# Mutating a minibinder against a bacterial ABM domain-containing protein

The target was an ABM domain-containing protein from bacteria.

Target sequence: MITVLASITVKDGSMEEFLRIFKENVSAVLAEEGCIEYYPAIDTRTDLPPQIYQENTVTIIEKWQSLAALKAHLATAHMLAYKEATASMLETLSLKILENA

Starting binder sequence: MEEKIKEVFKKFKEFDYDELYDKVIDLFEELGVPKKKSKGIFASVYSLIKKGNAEGVEKVLKAAGVKSYKKFIDGLDEILEKLKKQ

Folding the sequences together gives this model.
């Protein structure tokens, strides 16, 4: 089992369009072999230290049955379409690929 | 062909996402894109066209299995002309 946390900061004013493109793609991703979880999340402000709060940032929360499933996911047409359409909206992207400890 | 693409993209920008949604999804299915993938493909293509990124549209269409960019542009132009008459 592979957990992925993708942290994507978008340019000011791009969040609504970014989420529309992302969300329209979610059902296709959930139908992929080996996809267990796949959804976007945004930061919520709390009074809990030591919270880090990042504006204009989407965290994609993913679980895949295997690394092979994750690699196949990245090669799909709908992921290529998403990357092409959103490329101009991105300021930063970081990717954590994790396994159970 | 470049001038045709620019003209069609300009017309496309006159309509909103909801006006285009069902019609363009039907066009994708006609061109061989599986229905379950067409929503995400349309969301991406809509954004690329609004930005004038013809190269990005072509890449997405090829990856989605659309063999002819020209057929997409012609089909889209037909949709847009019908929408203008309403």
């Amino acid at each position: 089992m592979i957990t992925v946390l993708a942290s994507i900061t978008v340019k000011d004013g791009s969040m609504e369009e970014f989420l529309r493109i992302f969300k329209e793609n979610v059902s296709a991703v959930l139908a992929e072999e080996g996809c267990i979880e796949y959804y976007p999340a945004i930061d919520t402000r709390t009074d809990l230290p030591p919270q880090i709060y990042q504006e204009n940032t989407v965290t994609i929360i993913e679980k895949w049955q295997s690394l092979a499933a994750l690699k196949a996911h990245l090669a799909t047409a709908h992921m290529l379409a998403y990357k092409e359409a959103t490329a101009s909206m991105l300021e930063t992207l970081s990717l954590k690929i994790l396994e159970n400890a | 062909m470049e001038e045709k693409i620019k003209e069609v993209f300009k017309k496309f920008k006159e309509f909103d996402y909801d006006e285009l949604y069902d019609k363009v999804i039907d066009l994708f299915e006609e061109l061989g894109v599986p229905k379950k993938k067409s929503k995400g493909i349309f969301a991406s293509v809509y954004s690329l066209i609004k930005k004038g990124n013809a190269e990005g549209v072509e890449k997405v269409l090829k990856a989605a299995g659309v063999k002819s960019y020209k057929k997409f542009i012609d089909g889209l132009d037909e949709i847009l002309e019908k929408l203008k008459k309403q």

All structures of the complex, and the effects on binding judged from them, were computed rather than measured.

## 1. Y21K

Y21K, in helix 2 of the binder, was predicted to improve binding over the starting design. The tyrosine had only grazed target E24, whereas the lysine formed a salt bridge with it, a charge pairing that probably contributed to the gain. Elsewhere, binder K39 also paired with E24, and binder K51 gained a hydrogen bond to the backbone of target A85. This variant became the incumbent, the design on which further mutations were made.

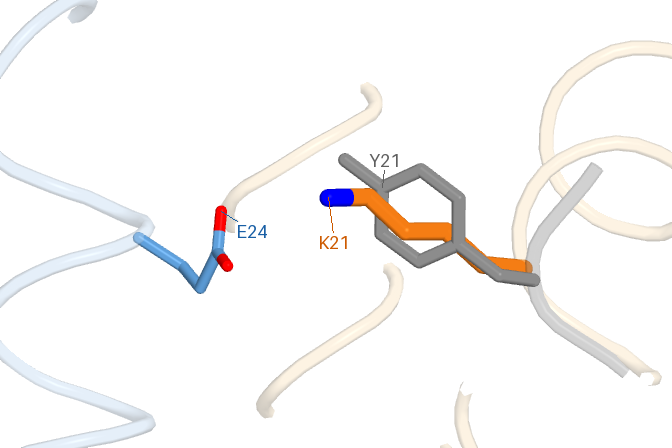
Close-up of Y21K with target E24, showing the old side chain in gray, the new one in orange and the target residue in blue. The close-ups each come from a single predicted structure, whose polar contacts are dashed; the text goes by what most predictions agree on, which may be fewer bonds.

## 2. K39P

K39P, in helix 3, outperformed the incumbent in silico and was carried forward. The lysine's salt bridge with target E24 disappeared, and the proline made only glancing contact with that glutamate. The contacts did not explain the gain, but they suggested that this second bridge to E24 was dispensable.

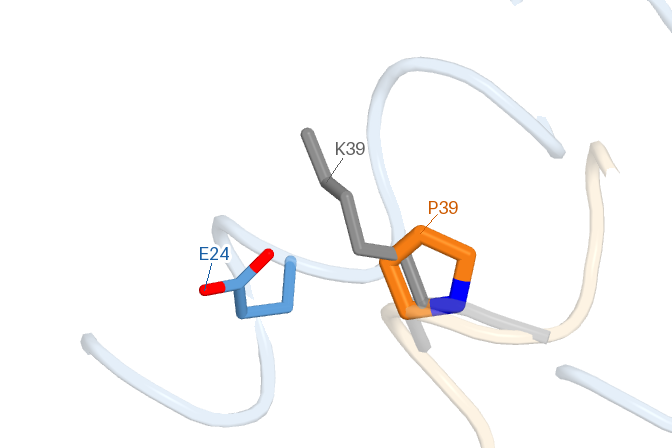
Close-up of K39P beside target E24.

## 3. D22E + E29D + K37Y + S44A

D22E + E29D + K37Y + S44A was predicted to be beneficial, and all four mutations were kept. In helix 3, binder K37 had rested against target H78, and the broader tyrosine ring reached both H78 and A28. Binder A44 still packed against target A81, although the serine's hydrogen bonds to the backbone of target A81 and Y82 were gone. Positions 22 and 29, in helix 2, had no persistent contact with the target before or after. The wider packing may have helped, but no single mutation could be credited.

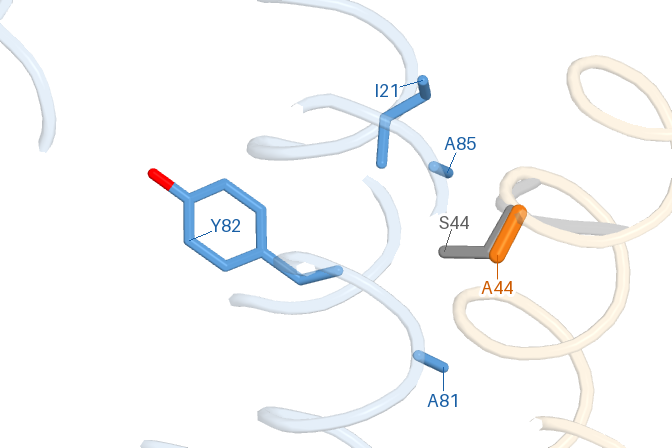
Close-up of S44A with target I21, A81, Y82 and A85.

## 4. K21E + Y37E + A43L + K59G

K21E + Y37E + A43L + K59G was predicted to impair binding severely and was discarded. The complex could not be modelled with confidence, so only the old contacts offered clues. K21E put a negative charge where the binder had paired with target E24. Y37E removed the ring lying on target A28 and H78, A43L added bulk against target I21 and E24, and K59G deleted a helix 4 side chain that had leaned on target E84. Any of these could have contributed.

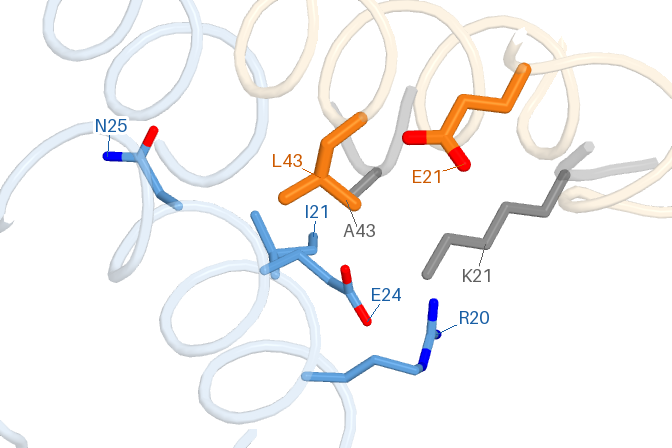
Close-up of A43L and K21E with target R20, I21, E24 and N25.

## 5. P34K

P34K was predicted to be neutral, and the incumbent stood. Neither proline nor lysine at this loop position made lasting contact with the target, which may explain why added charge and backbone freedom mattered little.

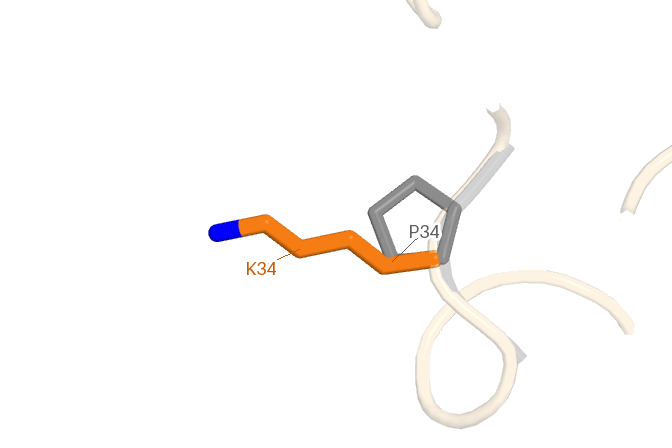
Close-up of P34K, with no target residue near enough to be drawn.

## 6. A64S

A64S, in helix 4, performed on a par with the incumbent in silico and was not adopted. Alanine and serine each just brushed target A77. At this margin of the interface, an added hydroxyl apparently brought neither a useful bond nor a clash.

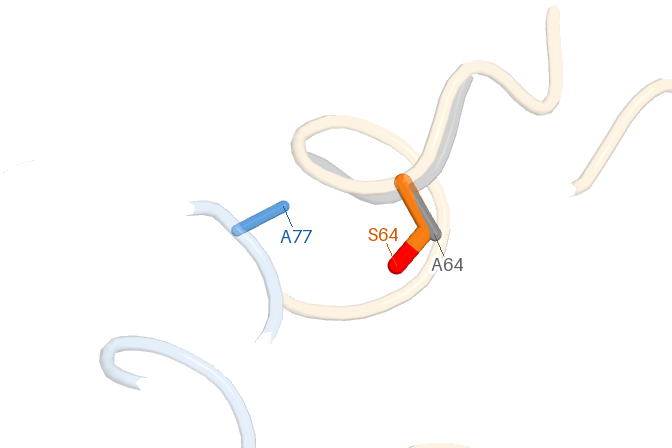
Close-up of A64S next to target A77.

## 7. Y17R

Y17R, in helix 2, was predicted to destabilize the complex greatly, so tyrosine stayed. The tyrosine had packed against target R20 while hydrogen bonding to target E24, and arginine kept only the packing. The backbone-to-backbone hydrogen bond from binder G40 to E24 also vanished, as did the contact of binder A43 with target I21. Losing the tyrosine's bond and placing a positive charge beside R20 may together have unsettled the seating of helix 3.

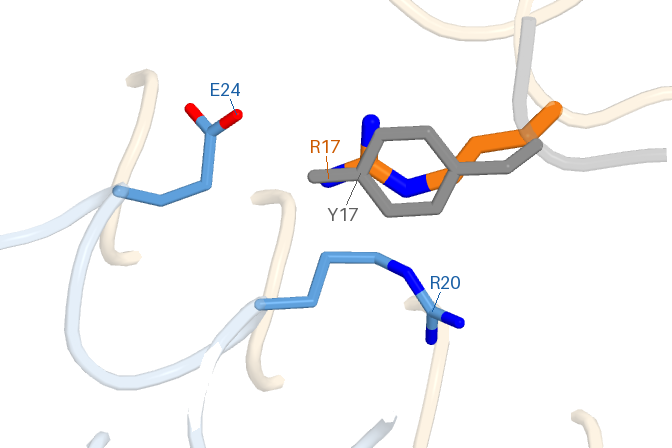
Close-up of Y17R with target R20 and E24.

## 8. Y17F + Y46F + S47V + V60L

Y17F + Y46F + S47V + V60L underperformed by a wide margin in silico and was dropped. No reliable binding arrangement emerged. Y17F and S47V removed hydroxyls from residues that had hydrogen bonded to target E24 and E17, respectively. Y46F altered a helix 3 residue that had only skimmed target E17 and R20, and V60L enlarged a helix 4 residue seated on target A81 and E84. Lost polar bonds were a plausible cause, though the four effects could not be separated.

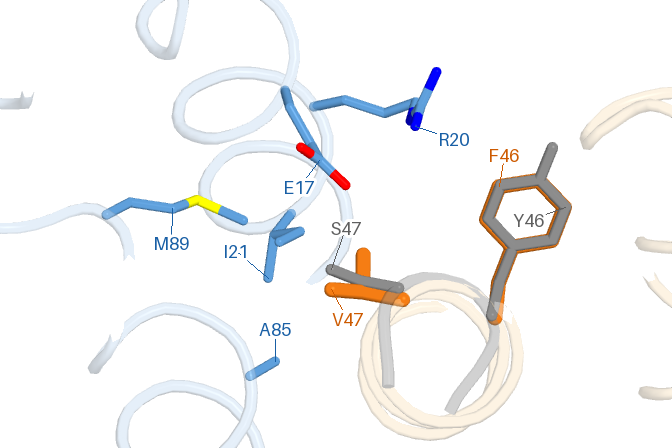
Close-up of S47V and Y46F with target E17, R20, I21, A85 and M89.

## 9. S47W

S47W, in helix 3, was predicted to be strongly deleterious and was not retained. The serine had hydrogen bonded to target E17 and lain against target I21. Tryptophan touched both residues but lacked the bond. The large indole was probably a poor fit where a small polar side chain had let the helices approach closely.

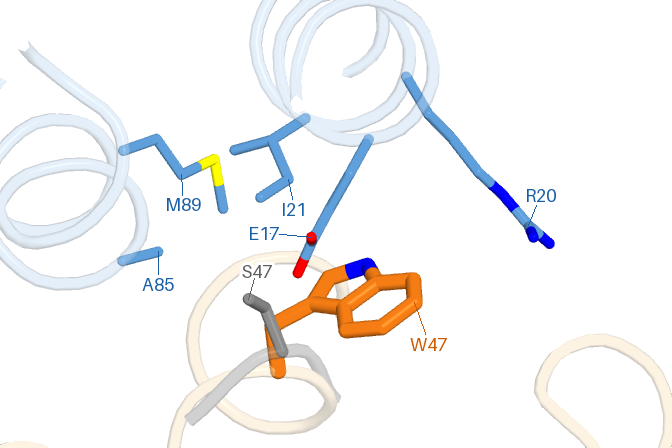
Close-up of S47W among target E17, R20, I21, A85 and M89.

## 10. S47H

With S47H, binding was predicted to be greatly impaired, and serine again remained. Histidine preserved the bond to target E17 and the contact with target I21. It also reached target A85 and M89 and bonded to the A85 backbone, while binder K51 lost its own bond there. Holding on to E17 was therefore not enough, which suggested that size mattered at position 47 and that extra contacts could accompany a poorer fit.

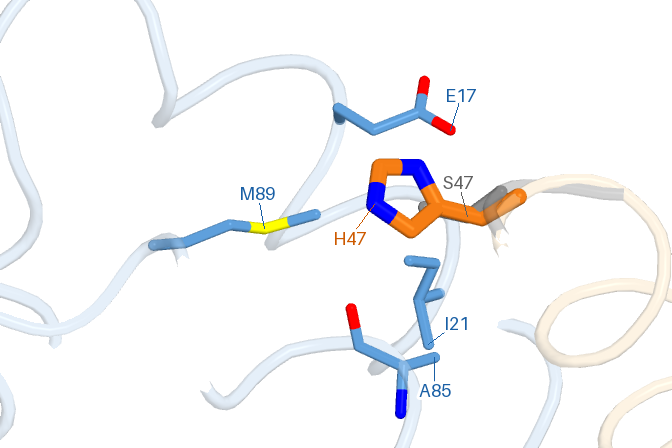
Close-up of S47H with target E17, I21, A85 and M89.

## 11. Y37F

Y37F was predicted to leave binding about unchanged, and the incumbent kept its tyrosine. At this helix 3 position, phenylalanine covered the same target residues, A28 and H78. The aromatic ring thus seemed sufficient for the contact, with the hydroxyl adding little.

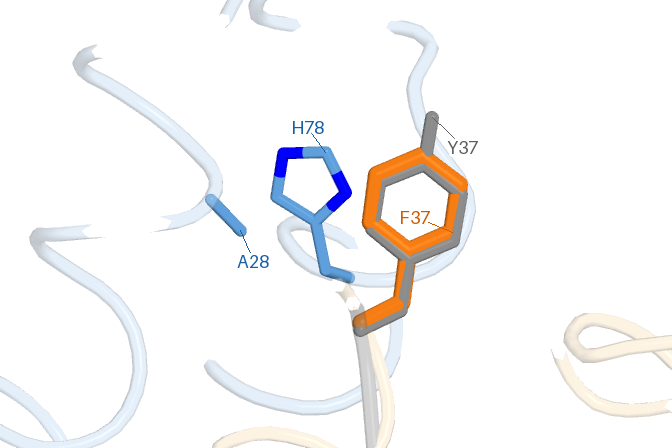
Close-up of Y37F against target A28 and H78.

## 12. K21L

K21L markedly underperformed the incumbent in silico and was rejected. Leucine could not form the salt bridge from helix 2 to target E24 and found no other stable contact. Binder Y17 also lost its hydrogen bond to E24, and binder K51 its bond to the backbone of target A85. Together with the gain from Y21K, this suggested that the lysine's charge both engaged E24 and supported other polar contacts.

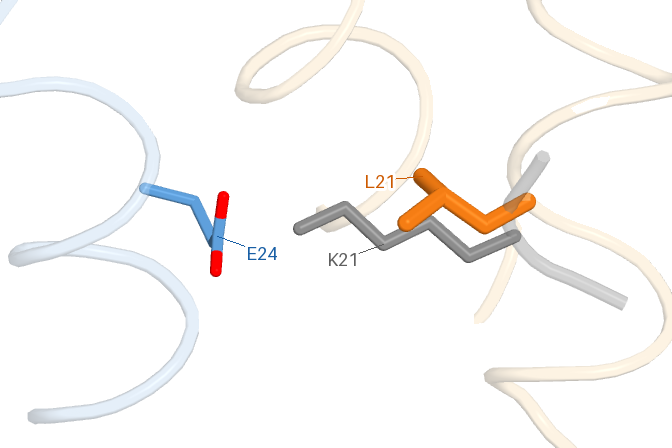
Close-up of K21L near target E24.

## 13. S47V

On its own, S47V was predicted to destabilize the complex, and it was set aside. Valine lay against target E17 and I21 but had no hydroxyl to offer the glutamate. Binder A43 came off I21, and binder K51 lost its bond to the backbone of target A85. The penalty was smaller than with tryptophan or histidine, consistent with a site that preferred a compact side chain, ideally a polar one.

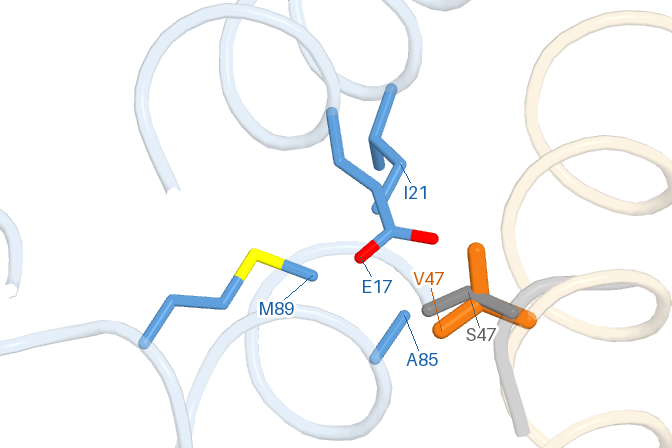
Close-up of S47V with target E17, I21, A85 and M89.

## 14. Y17S

Y17S was predicted to be deleterious and was not carried forward. The short serine retained neither the packing against target R20 nor the hydrogen bond to target E24, and binder Y37 slipped off target A28. A hydroxyl alone appeared insufficient without a ring to span the gap from helix 2. The loss was milder than with arginine, perhaps because serine brought no positive charge toward R20.

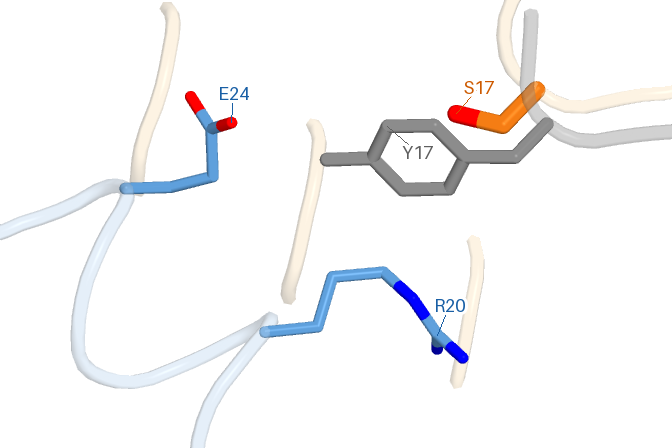
Close-up of Y17S with target R20 and E24.

## 15. G56I

G56I, in helix 4, roughly matched the incumbent in silico, so glycine was retained. Isoleucine packed against target E84, which glycine had scarcely reached, and binder K59 gained contact with target L80. However, binder L48 lost its contact with E84, and binder K51 its bond to the backbone of target A85. The gains and losses may have cancelled.

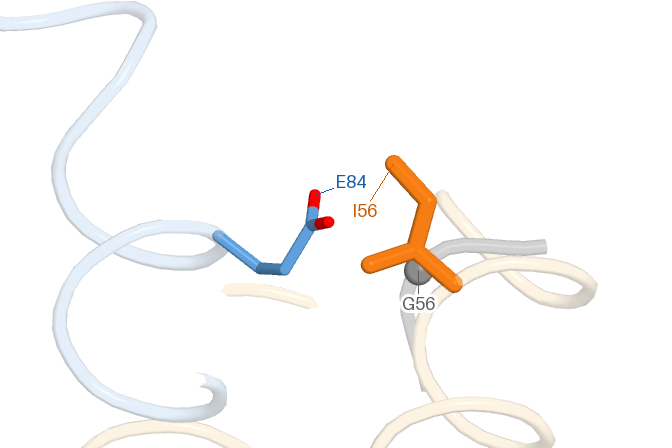
Close-up of G56I beside target E84.

## 16. K51N

K51N, in helix 3, was predicted to be neutral and was not taken up. The lysine had hydrogen bonded to target S88 and to the backbone of target A85, whereas the shorter asparagine made no consistent contact. The lysine's bonds seemed to bring little net benefit, possibly because burying a charged, flexible side chain carries a cost.

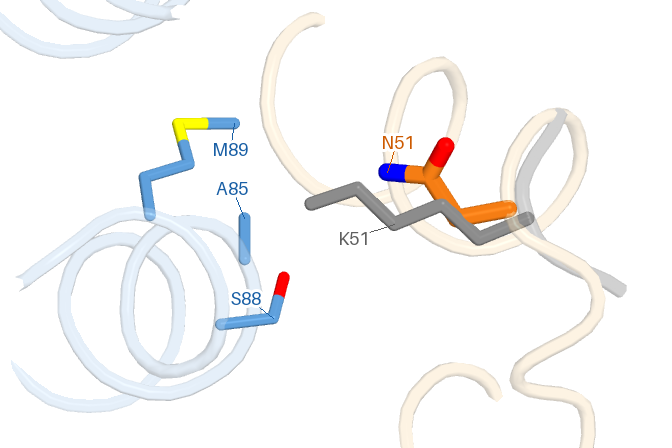
Close-up of K51N with target A85, S88 and M89.

## 17. K51E

K51E was predicted neither to stabilize nor to destabilize the complex appreciably, leaving the incumbent in place. Glutamate kept a hydrogen bond to target S88 but not to the backbone of target A85, as expected of a side chain with no hydrogen to donate to a carbonyl. Binder S47 also lost its bond to target E17. The tolerance of a charge reversal suggested that position 51 did not need a positive charge.

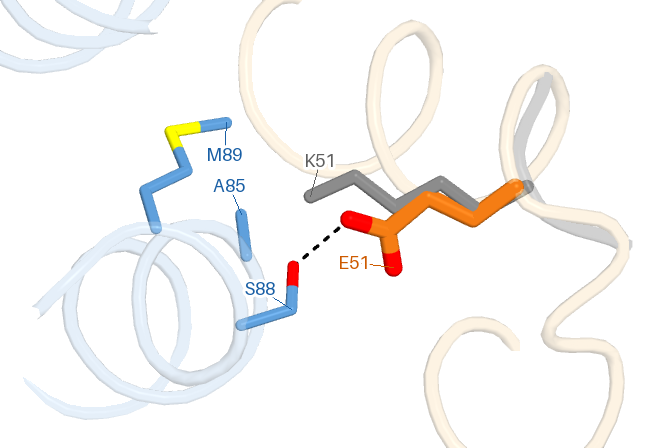
Close-up of K51E alongside target A85, S88 and M89.

## 18. K51Q

K51Q was predicted to improve binding, and this variant became the incumbent. Like lysine, glutamine hydrogen bonded to target S88 and to the backbone of target A85, so the contacts alone did not account for the gain. Glutamine reaches further than asparagine and, unlike glutamate, can donate hydrogen bonds. It may have made the lysine's bonds without the cost of stripping water from a charge.

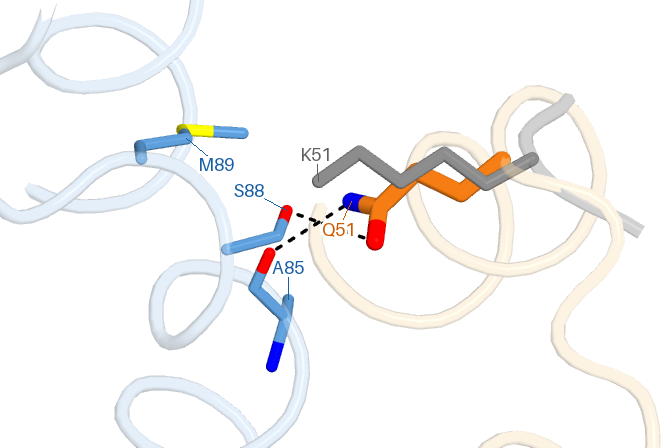
Close-up of K51Q with target A85, S88 and M89.

## 19. P39K

P39K, which restored the starting residue in helix 3, was predicted to be neutral, and proline stayed. The lysine only brushed target E24 and S27 and did not recover its earlier salt bridge. Since the opposite mutation had been favorable in variant 2, the effect of this position probably depended on the mutations acquired in between.

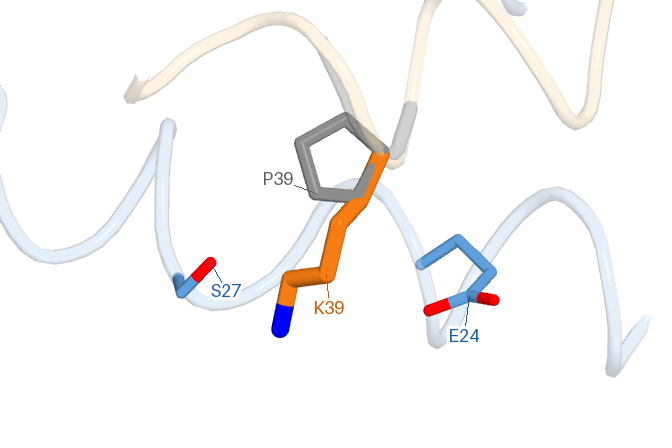
Close-up of P39K with target E24 and S27.

## The final design and what the target favored

The best design was variant 18, which carried Y21K + D22E + E29D + K37Y + K39P + S44A + K51Q. It far outperformed the starting design in silico, and its interface was predicted with confidence.

Final binder sequence: MEEKIKEVFKKFKEFDYDELKEKVIDLFDELGVPKKYSPGIFAAVYSLIKQGNAEGVEKVLKAAGVKSYKKFIDGLDEILEKLKKQ

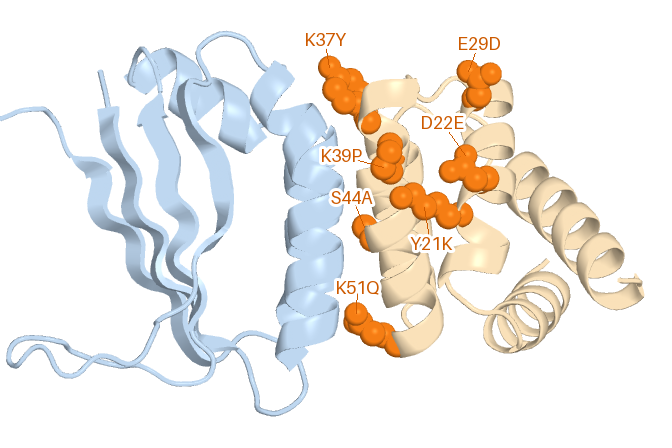
The whole final complex, with the target in pale blue, the binder in pale orange and the side chains that differ from the start as orange spheres.

The predictions favored a binder that met target E24 with several polar partners: a lysine at position 21 for a salt bridge, the backbone of G40, and a tyrosine at position 17 that also lay against target R20. They favored a small hydrogen-bonding serine at position 47, facing target E17 and I21, and a long, neutral glutamine at position 51, reaching target A85 and S88.

Packing supplied most of the remaining modelled interface. Tyrosine or phenylalanine at position 37 covered target A28 and H78, with binder I41 also on H78. Alanine at position 43 sat against target I21 and E24, and alanine at 44 against target A81. Binder L48, V60 and A63 lay along the target helix from L80 to A85, where binder K59 added a salt bridge to target E84.

The predictions argued against replacing binder Y17 with arginine or serine, exchanging the charge at position 21 for a hydrophobic side chain, or enlarging position 47, even when that added contacts. The mutations tried at binder positions 34, 56 and 64 made little computed difference.